Designing a minibinder for a fibronectin type III domain-containing protein

How can a small protein grip an exposed β-strand surrounded by polar loops? This site, on a fibronectin type III domain-containing protein from Ignavibacteriota, presents backbone hydrogen-bonding groups, a tryptophan and several charged side chains, all in competition with water. Every structure and binding effect described here comes from computation, not experiment.

The target sequence: MSTIPAYMQLRRSPRTLLLIVLLLPISCSVNPFDQNQVPVIGIQQEGELMINWTPGGARDVRVLKGRVDPKDSKQTRPPSQNVMWSIGMQEKPVSSPVTYGEKQEGTWSSEAKPLVSGETYTVYVLRDDPKGSGDGFTNTRNVYEAVAVFVMR

The starting binder, 66 residues long: GPQTFKVTVRATKNGVTEPPEIFYFVVPNVDPDDPDQVEAAKERLAARVRAALSEYDEVELIIELQ

Predicted complex (target, then binder):
Amino acid sequence: MSTIPAYMQLRRSPRTLLLIVLLLPISCSVNPFDQNQVPVIGIQQEGELMINWTPGGARDVRVLKGRVDPKDSKQTRPPSQNVMWSIGMQEKPVSSPVTYGEKQEGTWSSEAKPLVSGETYTVYVLRDDPKGSGDGFTNTRNVYEAVAVFVMR
Amino acid sequence: GPQTFKVTVRATKNGVTEPPEIFYFVVPNVDPDDPDQVEAAKERLAARVRAALSEYDEVELIIELQ
């Protein structure tokens, strides 16, 4: 009389069920990052300070005190005393170009602080994502941002 | 036509009132000679600004058509 105490029971694996559930919410809509949408910033100081970028409109344009690392959100969103001027989207994206302190229809802006000749500032531009829908089903939005450092003349 | 509103904000968080800050909003399609449209624009602006500053305990707003 022999008893075989081998138990290989075929079970529904929690990992199998978890993988199935995780795969089900895969979105059919893709909004891949497009390097061509990253803004290229130009700065002109022949008279008033003028800022331009391409392509498209901006959600946010800031002139910040000092040199700023675009990858550090504490630097790109500093305390208000270090934001010399900003202009941002409300009803309409900010149109390129902008003159320092300019107001545009469908936007908000801060009061422009005096810039000091010889001091270093950083322009930050956050683009409006042209493909981001923001719908509840495929709510993806890429971040297209850049900085340009300048010395005020 | 578009109309510029000056919004002065004084916000308090944790018993600390920050210095006043000034913002400008250029609102499309407001007749500056129609008081009802001007007041409606101010009410919409106030609501948007208070929503954006919801983390503050108190927000004082002064909104002026420019």

The binder's second strand pairs with the target through backbone hydrogen bonds: Ile22 to Glu111, Tyr24 to Ser109, and Val26 to Gly106 and Thr107. Binder residues Phe23 and Phe25 rest on the target's Trp108. Substitutions always refer to the binder, and each variant is compared with the parent, the best design so far.

What does F25I/R48M do? The calculation strongly disfavors it and finds no reliable binding pose. In the parent, Phe25 lies against the target's Gln90 and Trp108, while Arg48, on the first helix, hydrogen-bonds to Gln90 and forms a salt bridge with Glu91. Isoleucine lacks the flat ring and methionine the polar tip, so either loss could be responsible.

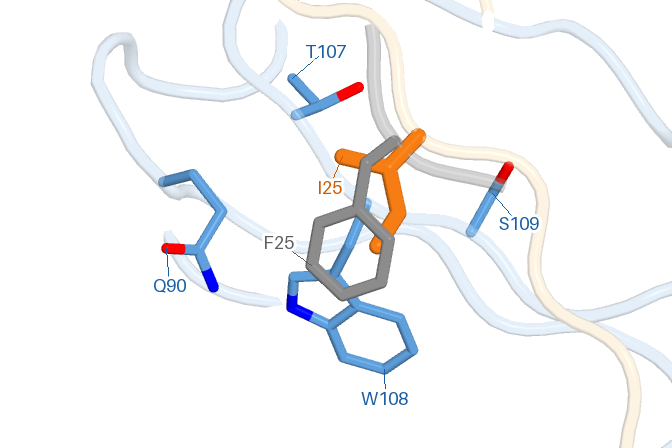
F25I laid onto the parent's pose near Gln90 and Trp108, with the old side chain gray, the new one orange and target residues blue. Dashes in these pictures mark polar contacts in a single prediction; the text follows the consensus of the predictions, so the two can differ.

How does Y24H/D36A fare? It is disfavored. His24 keeps tyrosine's backbone pairing and its contacts with the target's Lys103 and Glu111, even adding a hydrogen bond to Glu111. Helix position 36 makes no lasting target contact either way. The binder's Pro28, however, loses touch with Glu91 and Gly106, which may outweigh the new bond.

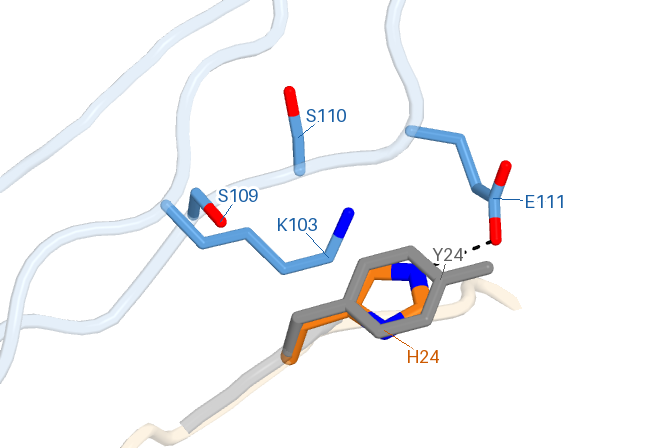
Y24H beside the target's Lys103 and Glu111.

What happens with V26L/P28L? The pair is strongly disfavored, leaving no dependable pose. Val26 sits against the target's Gln104 and Glu105, and Pro28, in the following loop, against Glu91, Glu105 and Gly106. Leucine gives up valine's strand-favoring β-branch and proline's rigidity, and may crowd this end of the site.

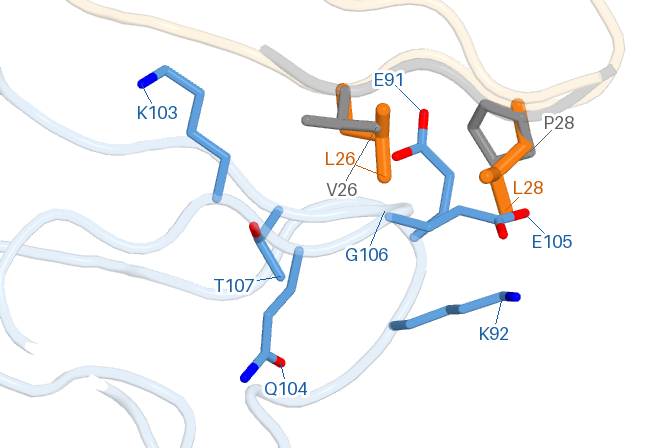
V26L/P28L laid onto the parent's pose near the target's Glu91 and Gln104 to Thr107.

What about T4F/E60T, on the first and third strands? The calculation strongly disfavors this variant and cannot place it with confidence. Thr4 only grazes the target's Lys103, and Glu60 has no persistent contact, so the contacts do not explain the result.

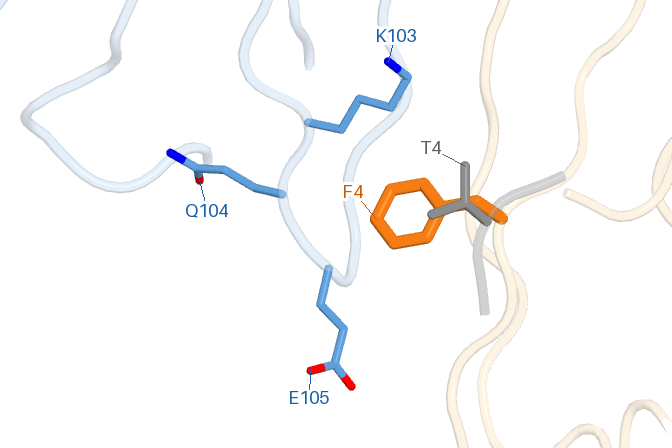
T4F near the target's Lys103, Gln104 and Glu105.

How does F23Y/A47R compare? It is favored, and becomes the parent. Tyr23 covers the target's Trp108 and Ser110 as phenylalanine did, and helix position 47 still has no steady contact. A hydroxyl may suit a partly exposed ring, and arginine may suit the helix surface, but neither substitution can be credited alone.

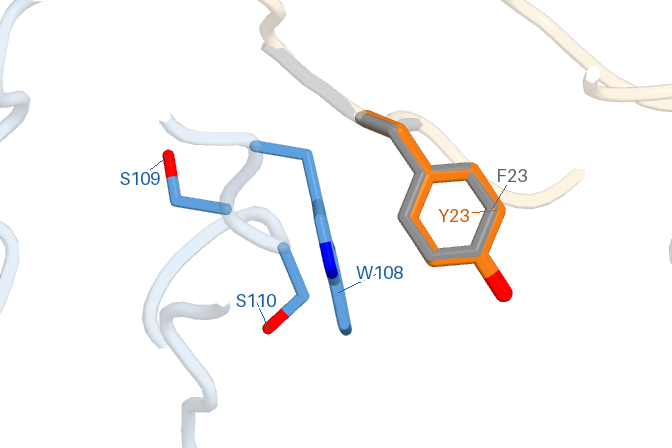
F23Y beside the target's Trp108 and Ser110.

What is the effect of Y24W/V26I? The calculation strongly disfavors it. Both positions keep their contacts, Trp24 adds a hydrogen bond to the target's Glu111, and Ile26 also reaches Lys103. The binder's Pro28 loses Gly106, so the bulkier pair may sit less well despite touching more.

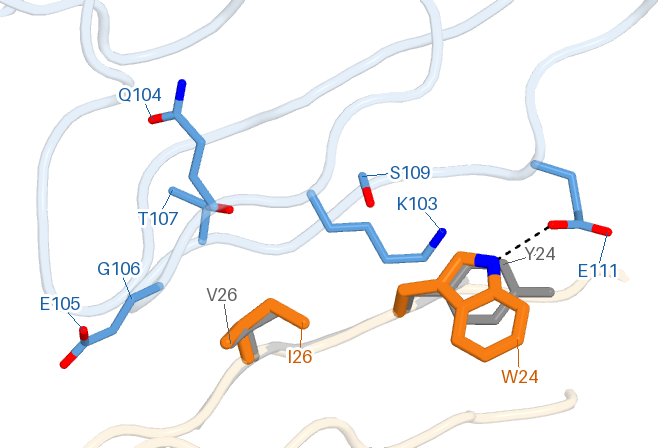
Y24W/V26I along the target's Lys103 to Thr107, Ser109 and Glu111.

Where does E21T/V26M lead? It is strongly disfavored, and no trustworthy pose emerges. Glu21, on the pairing strand, hydrogen-bonds to Ser80 in a target helix, which threonine may be too short to reach. Methionine also replaces compact Val26 with a long, flexible chain.

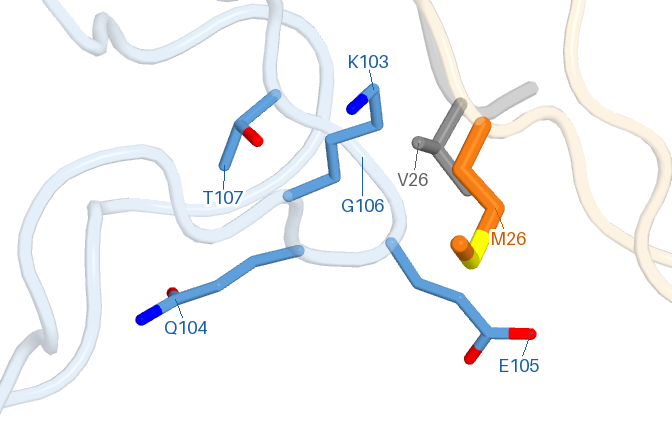
V26M near the target's Gln104 to Thr107.

How is Y24R/R48S judged? The calculation strongly disfavors it, with no convincing pose. Arg24 could pair with the target's Glu111, but it would also bring positive charge beside Lys103 and remove a ring. Ser48 is probably too short to reach Gln90 or Glu91.

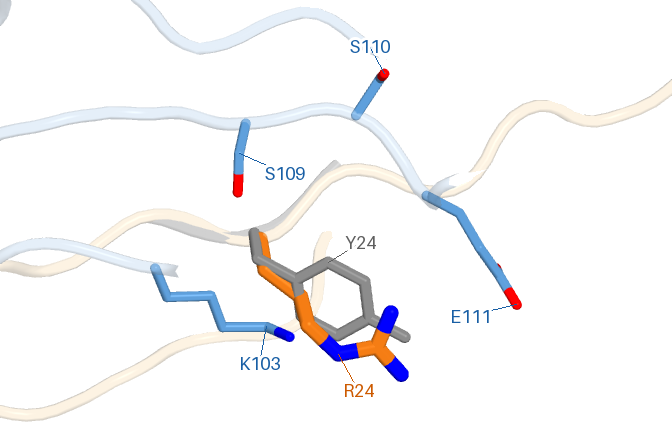
Y24R laid onto the parent's pose near the target's Lys103 and Glu111.

What comes of Y23M/P28A? This variant is strongly disfavored. The binder shifts, and Met23 meets the target's Leu18 instead of Trp108 and Ser110. Ala28 retains only Glu105 of proline's three partners, and the binder's Ile22 loses both its backbone bond and its packing with Glu111. The two original rings may help hold the strand in place.

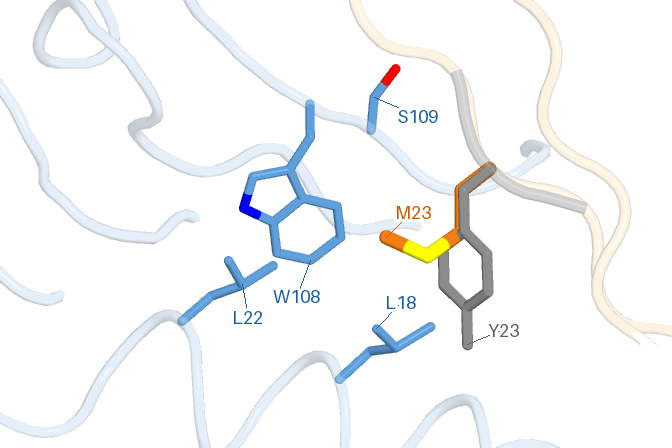
Y23M with the parent laid onto the new pose, near the target's Leu18 and Trp108.

And E21I/Y23F? The calculation strongly disfavors the pair and settles on no reliable pose. Isoleucine cannot form Glu21's side-chain hydrogen bond to the target's Ser80. Since Phe23 already lay against Trp108 and Ser110 in the starting design, position 21 is the likelier cause.

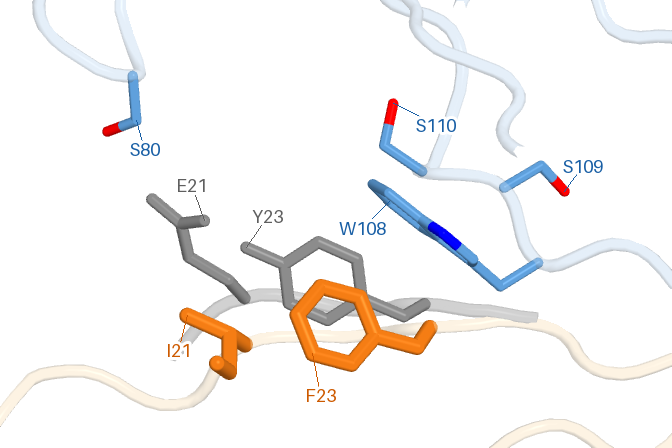
E21I/Y23F near the target's Ser80, Trp108 and Ser110.

What does L45I/R48K bring? It is favored and is carried forward as the new parent. Lys48 preserves arginine's hydrogen bond to the target's Gln90 and salt bridge with Glu91, while helix position 45 remains without steady target contact. The chemistry still suits this loop, but the unchanged contacts reveal neither why the variant improves nor which substitution matters.

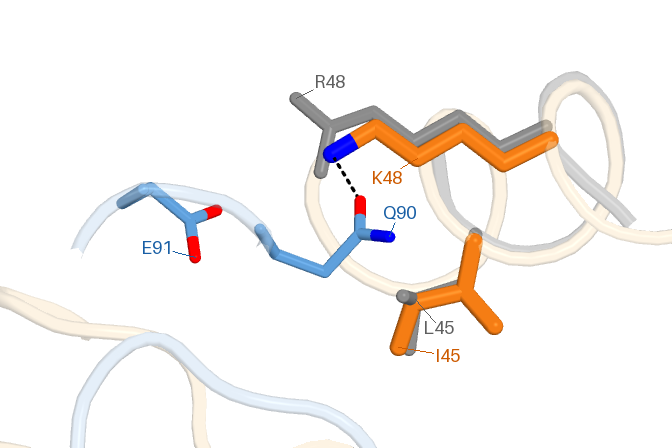
L45I/R48K with the target's Gln90 and Glu91.

How does the pairing strand respond to I22F/V27P? The variant is strongly disfavored. Phe22 keeps isoleucine's backbone bond and packing with the target's Glu111, but Pro27 loses valine's faint contact with Glu91. The pose moves, and the binder's Pro28 leaves Gly106. Proline lacks a backbone amide hydrogen and may distort the strand, though the larger Phe22 could contribute.

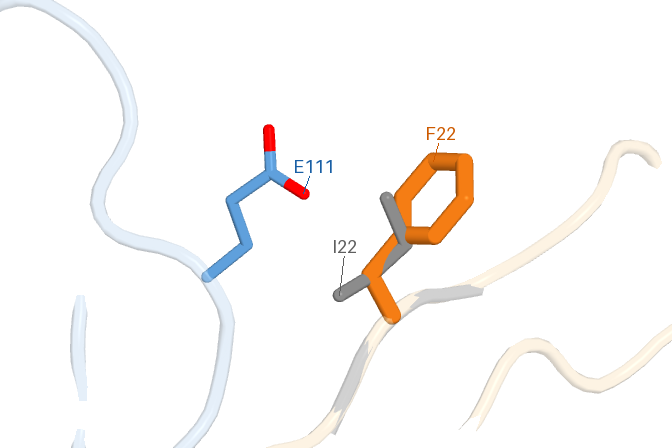
I22F beside the target's Glu111, with the parent laid onto the new pose.

What follows from Y23L/F25E? The calculation strongly disfavors it, and no credible pose remains. Both rings that lay against the target's Trp108 are gone, and with them, presumably, the broad packing surface they offered. A carboxylate at position 25 may also be costly to bury beside the indole.

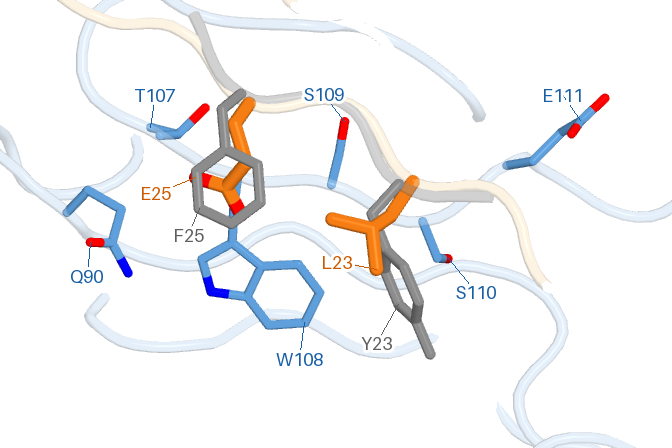
Y23L/F25E laid onto the parent's pose near the target's Gln90, Trp108 and Ser110.

What does V27A/K48H change? The calculation is essentially indifferent, so the parent stays. Ala27 loses a faint contact with the target's Glu91. His48 keeps the hydrogen bond to Gln90 and trades the salt bridge for packing on Trp108. As the pose shifts, the binder's Pro28 loses Gly106, but its Thr4, Val7 and Phe25 gain contacts with Lys103, Trp108 and Gly106, respectively. These gains may offset the losses, so the salt bridge appears replaceable.

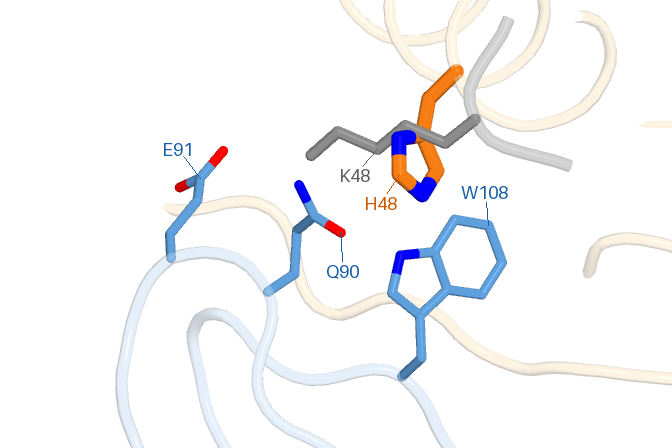
K48H among the target's Gln90, Glu91 and Trp108.

How does P2Y/E21L perform? It is strongly disfavored. Tyr2, in the N-terminal loop, touches the target's Glu105 as proline did, while Leu21 rests against Ser80 without the hydrogen bond. The binder's Pro28 loses Glu105 and Gly106, perhaps displaced by the larger Tyr2.

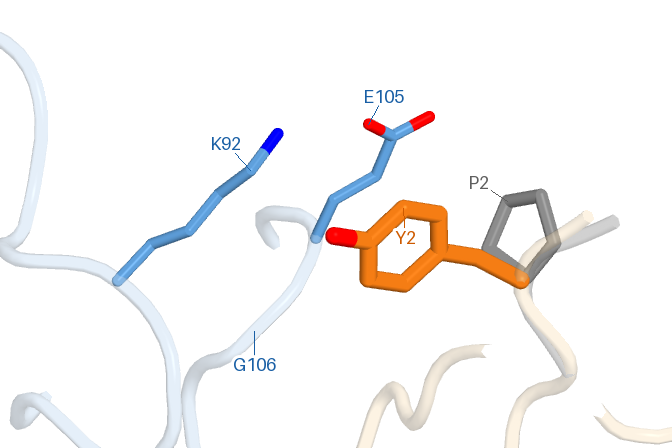
P2Y near the target's Lys92, Glu105 and Gly106.

What is the result of E21N/Y24W? The calculation disfavors it. Asn21 is polar but shorter than glutamate, and only brushes the target's Ser80. Trp24 keeps tyrosine's contacts with Lys103, Ser109 and Glu111 and adds none. The lost hydrogen bond is a plausible cause, although the larger ring may share the cost.

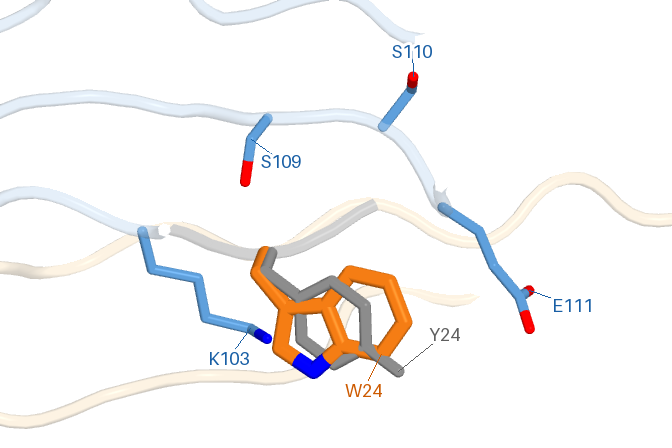
Y24W beside the target's Lys103, Ser109 and Glu111.

The best design overall carries F23Y/L45I/A47R/R48K. The calculation strongly favors it over the start and models its interface with confidence.

Its sequence: GPQTFKVTVRATKNGVTEPPEIYYFVVPNVDPDDPDQVEAAKERIARKVRAALSEYDEVELIIELQ

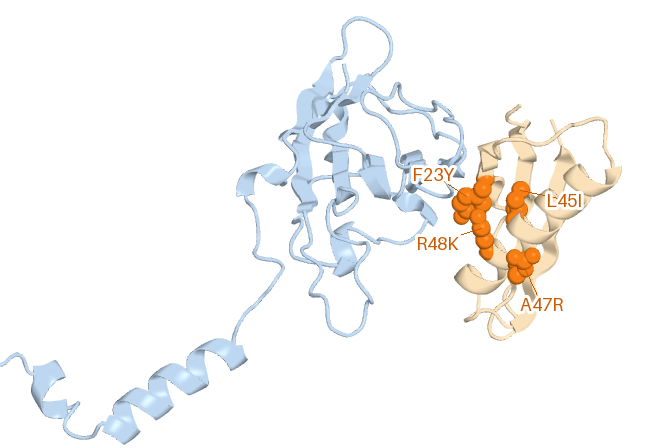
The final complex, with the target pale blue, the binder pale orange and side chains that differ from the start as orange spheres.

For this target, the predictions favor a binder strand whose positions 22, 24 and 26 pair with the target backbone between Gly106 and Glu111. They favor aromatic rings at 23 and 25 against Trp108, tyrosine at 24 by Lys103 and Glu111, and compact Val26 and Pro28 near Glu105. Position 21 appears to need a long polar side chain that reaches Ser80. Position 48 does best with a hydrogen-bonding partner for Gln90, with lysine also pairing with Glu91.

The predictions argue against removing the rings on Trp108, shortening Glu21 or making it nonpolar, enlarging residues 24, 26 or 28, and placing proline within the pairing strand. Because the substitutions come in pairs, each of these preferences remains an inference.